Reading the interface of a minibinder with a LAGLIDADG homing endonuclease

The target is a LAGLIDADG homing endonuclease domain-containing protein from Candidatus Wolfebacteria, and the sequence may cover just one domain.

Target sequence: MELWLIGVMLYWAEGGKSIRGIVRFSNSDPEMIKIIMAFFRKICRVPEEKFRGYIHIHPHLDYKKAEKYRSSIANIPLSKFYKTYRKMNRFSKNKKDNLPFGTFDVYILSTELFLKISGWARGIFGSYHK

Starting binder: MELTEAQKEFIRERARLVFEVMVDAGIDVSEPEVFDDLLANVKDYLKEEGFENYEEAVEEAKRLLREEYEKEKEKLRRELQ

Structure prediction before any mutation:
């Protein structure tokens, strides 16, 4: 119960809700990542092969060190990380240059999961709406 | 049975939306991981549609996805010049 409620509300507050079928959670705090990953694994039962990692980090910081750290925190193998395209102008505008390990994204491309989390959130709001 | 026009448009729109999200995040969409994930997501959709010849539906969907993916990559290259 607790993890379910925490995970749904954390995702609603911080997760990607605008594009149907793309479940994405972005955070720099390792404790937030641990909680959301536990939610995805224990409550949502997401298959491990569906997880993808990605790092947003200022270009002058150590990208490989950040990837290794985020891989260990989320328990997602480095082989499952998306690659950055650093030559595009739009990708050079990283506003989080004081974060030594950047910001971590977990992606799950799943319409079923997206709709499930959305339905759970609506159900919670309905239970507390007076 | 062939994909309907509505199913084709769903597949094309899925590709465009995924491409847009990944490019905006700074992900290198020229790497195979993004296409592989997109295809897997579309396969789940096709299973729910209940095709009698699932394998033929997957091959048609894959062709549509490659077509759309290449269009989006070319548009990105032009925008970044």
């Amino acid at each position: 119960m607790e993890l379910w409620l925490i995970g749904v509300m954390l995702y609603w507050a911080e997760g990607g809700k605008s594009i149907r079928g793309i479940v994405r959670f972005s955070n720099s705090d390792p404790e937030m990542i641990k909680i959301i990953m536990a939610f995805f694994r224990k409550i949502c039962r997401v298959p491990e092969e569906k997880f993808r990692g990605y790092i947003h980090i200022h270009p002058h910081l150590d990208y490989k060190k950040a990837e290794k750290y985020r891989s260990s925190i989320a328990n997602i193998p480095l082989s499952k990380f998306y690659k950055t395209y650093r030559k595009m102008n739009r990708f050079s505008k990283n506003k989080k240059d004081n974060l030594p390990f950047g910001t971590f994204d977990v992606y799950i491309l799943s319409t079923e999961l997206f709709l499930k989390i959305s339905g759970w959130a609506r159900g919670i709001f309905g239970s507390y709406h007076k | 049975m062939e994909l309907t026009e509505a199913q084709k448009e769903f597949i094309r729109e899925r590709a465009r939306l995924v491409f847009e999200v990944m490019v905006d995040a700074g992900i290198d969409v020229s790497e195979p991981e993004v296409f592989d994930d997109l295809l897997a997501n579309v396969k789940d959709y096709l299973k729910e549609e209940g095709f009698e010849n699932y394998e033929e539906a997957v091959e048609e969907a894959k062709r549509l996805l490659r077509e759309e993916y290449e269009k989006e990559k070319e548009k990105l290259r032009r925008e970044l010049q």

The 81-residue binder has three helices. Its first lays L17, V18, V21 and M22 against a hydrophobic patch formed by the target's I19, I22, Y82 and L109. In the following loop, I27 rests among the target's Y54, Y82 and Y107, while G26 and D28 pair backbone to backbone with the target's Y85 and K83. The second helix offers carboxylates to the target's K50, R52 and K83.

All structures here are computed, and effects on binding are judged from those models, not measured. Each design mutates the template, meaning the best binder so far. Mutated residues are always the binder's, and the partners they touch are the target's.

1. What does V21->M + D28->V + L80->I do? V21 touches the target's I19 and I22, D28 lies along K83 and Y85, and L80 meets M88. Prediction: The design is far less likely to bind, by the model. The binder docks differently, with M21 against Y82, Y107 and L109, and V28 and I80 out of contact. Losing the loop's backbone pairing may contribute.

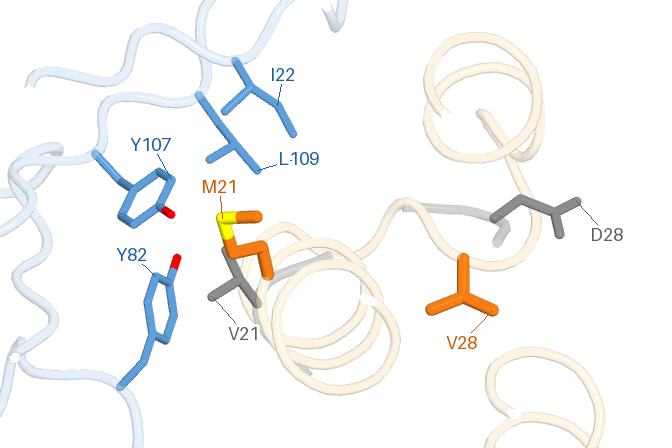
V21->M + D28->V on superimposed binders near the target's I22, Y82, Y107 and L109, with old side chains gray, new ones orange and target residues blue. In every panel, a dashed line is a polar contact in that particular model; the text counts only contacts that most of the models share.

2. How does D28->E + V34->I + L80->K fare? D28 bonds to the target's K83 backbone, V34 leans on Y82, and L80 touches M88. Prediction: Binding is predicted to be greatly impaired. The pose changes, and none of the new residues holds a contact. Two mutations merely add a carbon, and the contacts do not reveal what drives the move.

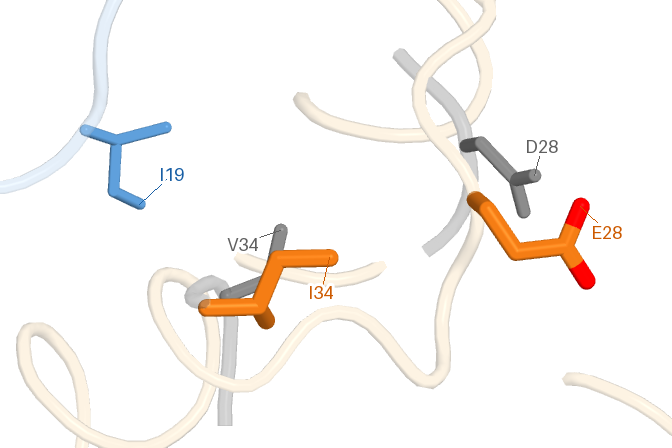
D28->E + V34->I on superimposed binders, with the target's I19.

3. What follows from V21->I + A25->L + D44->N? V21 sits on the target's I19 and I22, A25 bonds through its backbone to Y54, and D44 forms a salt bridge with K50. Prediction: The model makes binding much less likely. In a different pose, I21 meets I22, Y82, Y107 and L109, L25 meets Y54 and Y107, and N44 only grazes R52. The added hydrophobic contact apparently cannot replace the original arrangement.

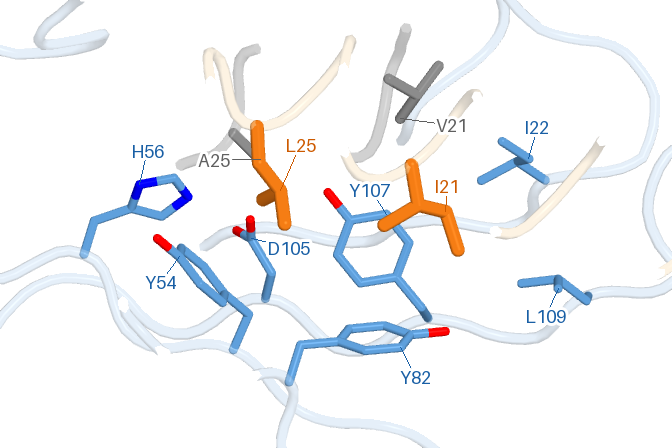
A25->L + V21->I among the target's I22, Y54, Y82, Y107 and L109.

4. What about V21->F + M22->F + A25->Q? V21 touches the target's I19 and I22, M22 covers Y82 and L109, and A25 has its backbone bond to Y54. Prediction: The mutations are predicted to improve binding, and this design becomes the template. All those contacts persist, and F21 also reaches R24. The binder's D44 trades K50 for hydrogen bonds to T111. The rings plausibly cover the hydrophobic patch more fully, though no mutation can be credited alone.

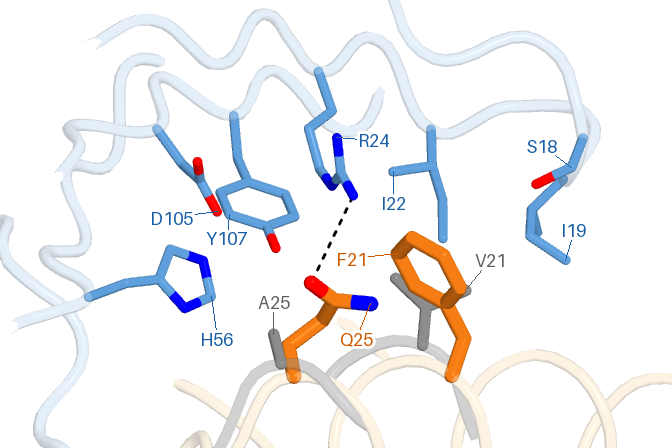
V21->F + A25->Q beside the target's I19, I22, R24, H56 and Y107.

5. What is the effect of V18->I + F21->L + I27->V? V18 brushes the target's I22, F21 spans I19, I22 and R24, and I27 nestles among Y54, Y82 and Y107. Prediction: A large impairment of binding is predicted. The binder repositions, putting I18 on Y82 and L21 on Y82 and Y107, while V27 scarcely reaches Y85. Shrinking two hydrophobic anchors at once probably loosens the fit.

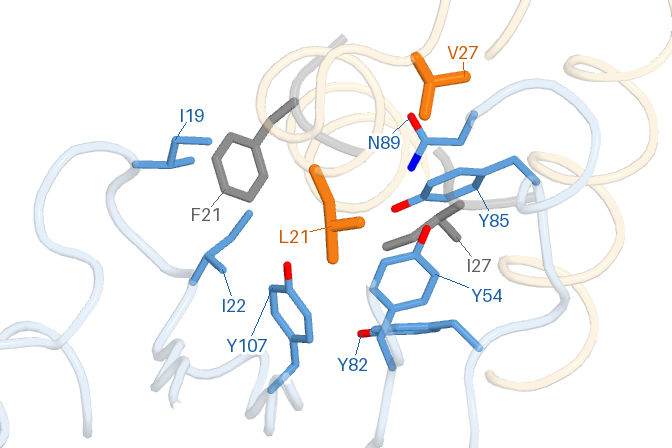
F21->L + I27->V with the target's I19, I22, Y54, Y82, Y85 and Y107.

6. How does R14->L + F21->Q + D37->E compare? R14 has no lasting partner in this template, F21 covers the target's I19, I22 and R24, and D37 bonds to R52 and Y82. Prediction: This design is far less likely to bind, and the model cannot place it reliably. There are no contacts to interpret, but a polar amide seems a poor match for two isoleucines.

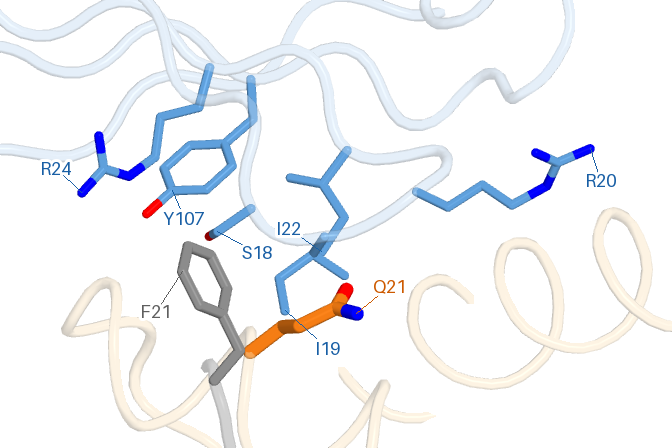
F21->Q overlaid on the template's pose, near the target's I19, I22 and R24.

7. What does F22->L + I27->V + E31->D bring? F22 lies on the target's Y82 and L109, I27 meets Y54, Y82 and Y107, and E31 is now unengaged. Prediction: The set is predicted to impair binding severely. L22 touches only Y107, while V27 loses Y107 and the backbone bond to Y54. D31 gains a salt bridge with K83, which seems too little to offset a thinner hydrophobic center.

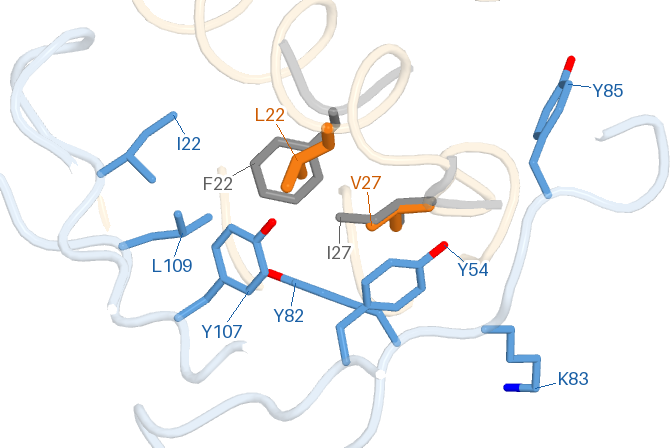
I27->V + F22->L against the target's Y54, Y82, Y107 and L109.

8. Where does E33->M + V34->I + Y45->F lead? E33 now lacks a firm contact, V34 touches the target's Y82, and Y45 rests against R20. Prediction: Binding is less likely, by the model. M33 reaches R52, K80 and Y82, and I34 keeps Y82, but F45 leaves R20. The binder's I27 also loses its bond to Y54, so the extra bulk near Y82 may be nudging the loop.

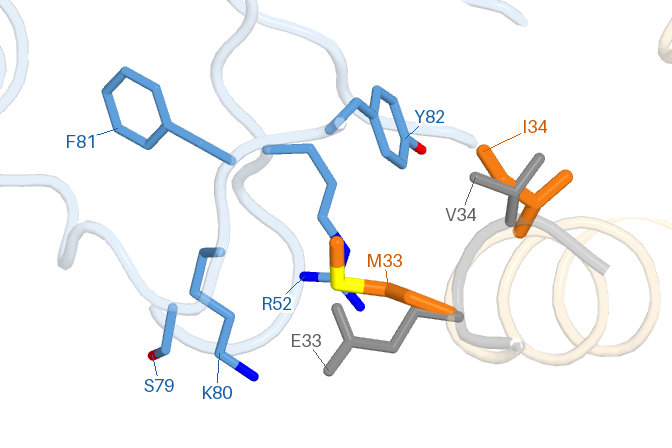
E33->M + V34->I beside the target's R52, K80 and Y82.

9. What happens with F21->D + Q25->P + E31->Q? F21 covers the target's I19, I22 and R24, Q25 bonds through its backbone to Y54, and E31 is free. Prediction: The model makes this design much less likely to bind. D21 retains only I22, P25 keeps the Y54 bond, and Q31 touches K83. A charge on the hydrophobic patch is probably costly, and proline may strain the end of the helix.

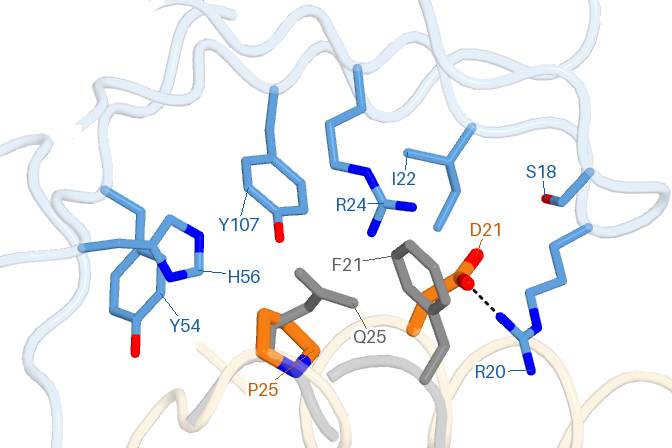
F21->D + Q25->P near the target's I22, R24, Y54 and Y107.

10. What results from F21->V + I27->M + E48->R? F21 lies across the target's I19, I22 and R24, I27 sits among the tyrosines, and E48 forms a salt bridge with R20. Prediction: Binding is predicted to be sharply impaired. In an altered pose, V21 meets I22, Y82 and Y107, and M27 is disengaged. R48 bonds to the target's E14 and G15 backbone but approaches the positive R24. Both the charge reversal and the lost packing could matter.

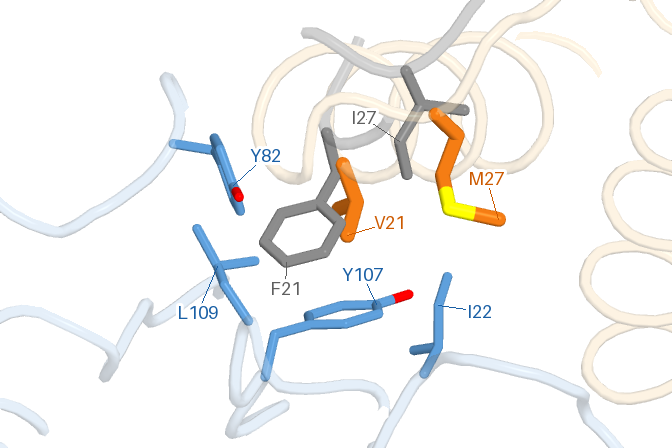
F21->V + I27->M on superimposed binders, with the target's I22, Y82, Y107 and L109.

11. How does R14->K + E72->K + L76->M turn out? R14 is unpaired, and in the third helix E72 skims the target's Y85 while L76 leans on it. Prediction: The design is about as likely to bind as the template, by the model, and the template stays. Neither lysine finds a partner, and M76 keeps Y85. The binder's G26 loses its bond to T84, yet these peripheral positions appear tolerant.

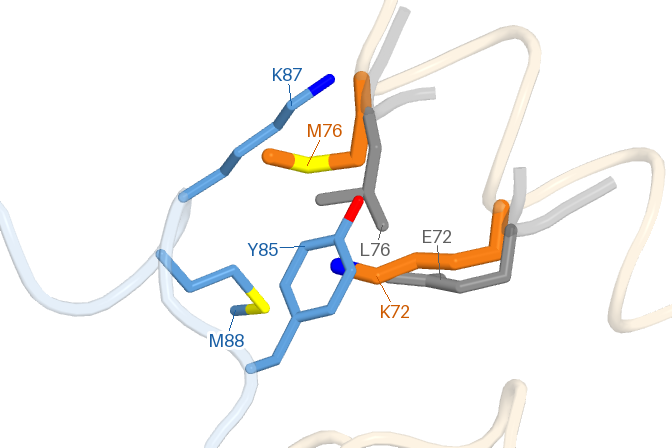
L76->M + E72->K near the target's Y85, K87 and M88.

12. What does L17->F + E48->P + L80->A do? L17 touches the target's I19, E48 pairs with R20, and L80 just reaches K87. Prediction: These mutations are predicted to impair binding. F17 still meets only I19, and P48 and A80 make no contact. The larger ring finds no new partner, so the lost salt bridge, or proline's effect on the second helix, may account for the decline.

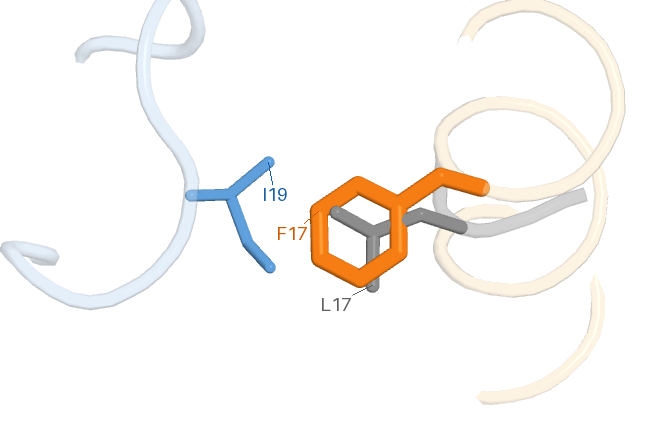
L17->F beside the target's I19.

13. What comes of F22->Y + D28->Q + D37->T? F22 rests on the target's Y82 and L109, D28 runs along K83 and Y85, and D37 bonds to R52 and Y82. Prediction: Binding becomes far less likely in the model. Q28 keeps its contacts and adds T84, but Y22 only grazes I22, Y82 and L109, and T37 merely brushes L109. A hydroxyl may fit this hydrophobic spot badly, and threonine cannot replace the salt bridge to R52.

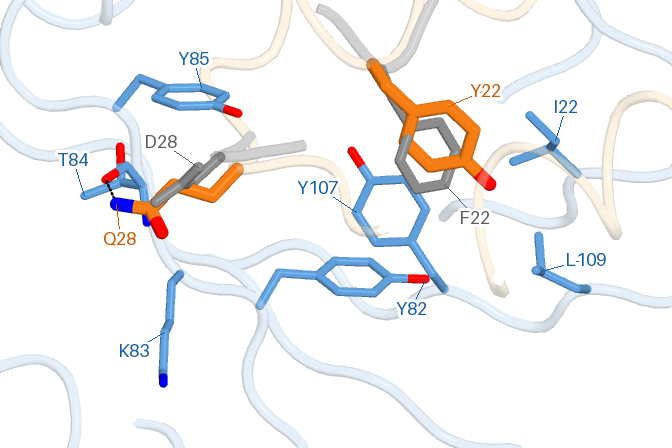
D28->Q + F22->Y with the target's I22, Y82, K83, T84, Y85 and L109.

14. What about I27->F + E31->Y + E33->R? I27 touches the target's Y54, Y82 and Y107, while neither glutamate is engaged. Prediction: The design is less likely to bind, by the model. F27 keeps the tyrosines but loses the backbone bond to Y54, and Y31 touches K83. R33 meets Y82 and bonds to the S79 backbone, yet lies near R52 and K80, where repulsion is a likely cost.

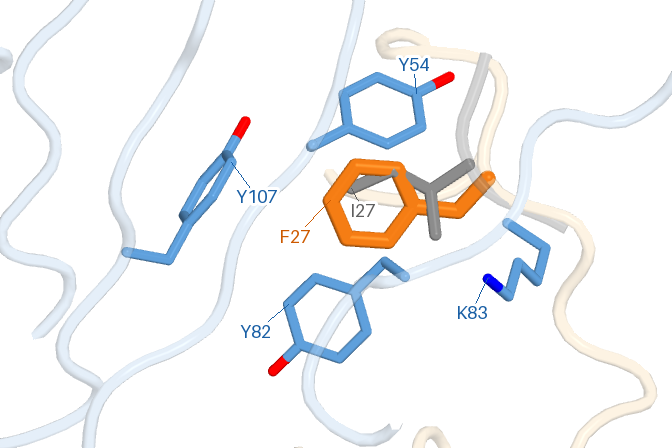
I27->F among the target's Y54, Y82, K83 and Y107.

15. How does F22->L + Q25->A + I27->E fare? F22 covers the target's Y82 and L109, Q25 bonds through its backbone to Y54, and I27 lies among the tyrosines. Prediction: The combination is predicted to impair binding greatly, and no dependable complex emerges. A25 was compatible with the starting pose, so suspicion falls more on the smaller L22 and on a carboxylate placed among aromatic rings.

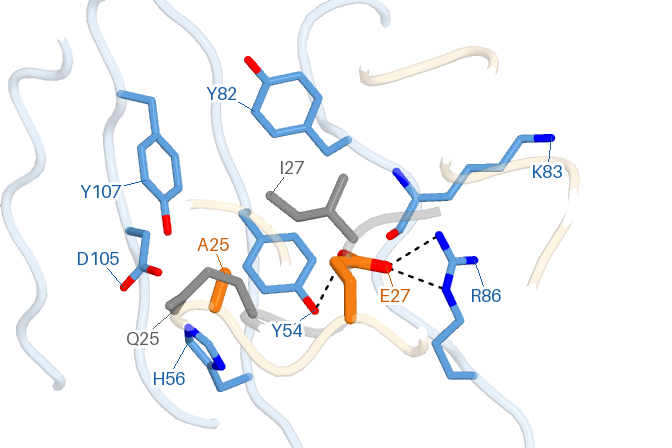
I27->E + Q25->A overlaid on the template's pose, near the target's Y54, H56, Y82 and Y107.

16. What follows from Q25->N + I27->E + L80->V? Q25 and I27 both make backbone bonds to the target's Y54, I27 also touches Y82 and Y107, and L80 skims K87. Prediction: The model finds binding far less likely and settles on no trustworthy pose. This design shares E27 with the previous one but retains F22, strengthening the inference that position 27 tolerates a charge poorly.

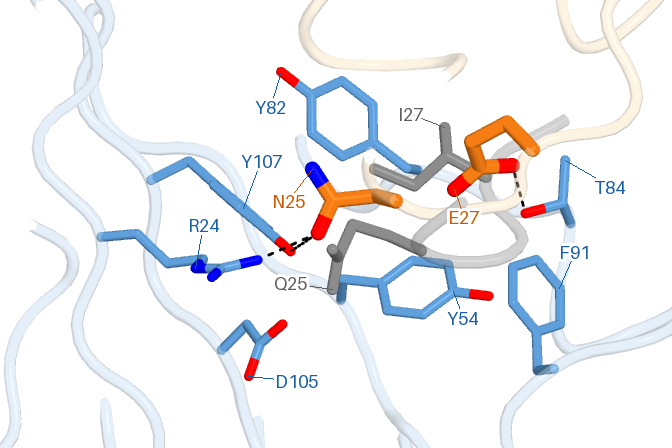
I27->E + Q25->N overlaid on the template's pose, near the target's R24, Y54, Y82 and Y107.

17. What is the effect of Q25->D + D28->E + N41->D? Through their backbones, Q25 bonds to the target's Y54 and D28 to K83, while N41 bonds to the R20 backbone. Prediction: Binding is predicted to be impaired. D25 gains a salt bridge with R24 and hydrogen bonds to H56 and Y107, but sits near the negative D105. E28 preserves its contacts. D41 shifts to L109 and T111, and the binder's D44 loses T111. Repulsion and that loss may outweigh the new bonds.

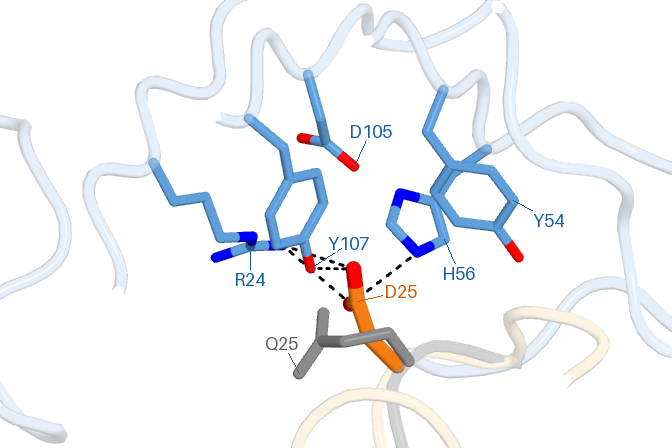
Q25->D among the target's R24, Y54, H56, D105 and Y107.

18. What does E31->Q + E33->Q + A40->S bring? E31 lies in the loop and E33 and A40 in the second helix, none with a stable target contact. Prediction: The design is more likely to bind, by the model, and becomes the template. Q31 touches Y82 and K83 and bonds to the K83 backbone. Q33 hydrogen-bonds to R52 and touches Y82, and S40 brushes L109. Neutral amides may settle beside Y82 more easily than carboxylates, though the mutations' separate effects are unknown.

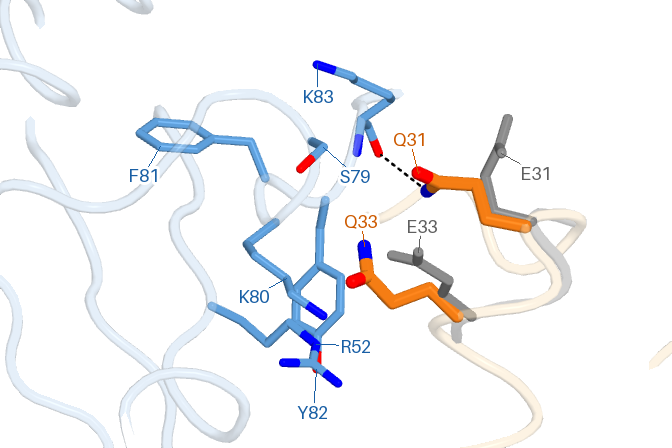
E33->Q + E31->Q beside the target's R52, Y82 and K83.

Design 18 is the best overall, carrying V21->F + M22->F + A25->Q + E31->Q + E33->Q + A40->S. Its interface is modelled with confidence, and it is predicted to bind much better than the starting binder.

Final binder: MELTEAQKEFIRERARLVFEFFVDQGIDVSQPQVFDDLLSNVKDYLKEEGFENYEEAVEEAKRLLREEYEKEKEKLRRELQ

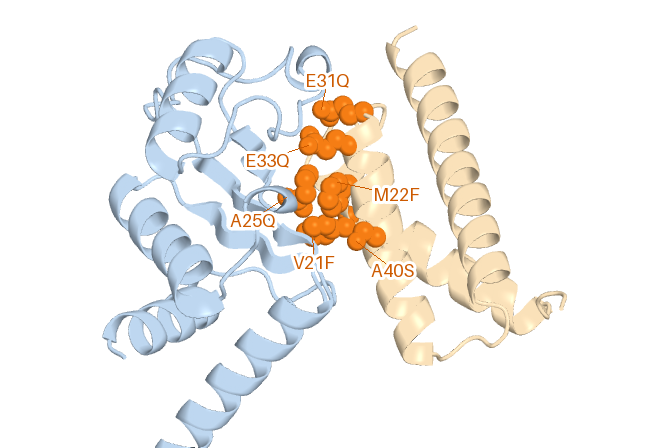
The final complex, with the target pale blue, the binder pale orange and side chains that differ from the start as orange spheres.

Because mutations always came in groups, the preferences at single positions are inferences. The predictions favor a hydrophobic center: phenylalanine at binder position 21 over the target's I19, I22 and R24, phenylalanine at 22 over Y82, Y107 and L109, and isoleucine at 27 among Y54, Y82 and Y107. They also favor a loop that keeps backbone bonds from binder positions 25 to 28 to the target's Y54 and K83 to Y85.

Around that center, the model prefers polar partners: glutamines at binder positions 31 and 33 beside the target's Y82, D37 for R52 and Y82, D44 for T111, and N41, Y45 and E48 for R20. Binder positions 14, 72 and 76 appear to allow some freedom.

The predictions argue against smaller or polar replacements for the phenylalanines, any tested substitute for I27, prolines within the helices, and like charges near the target's R52, K80 or D105. Extra contacts seldom help in these models when they come at the expense of the central packing or the surrounding hydrogen bonds.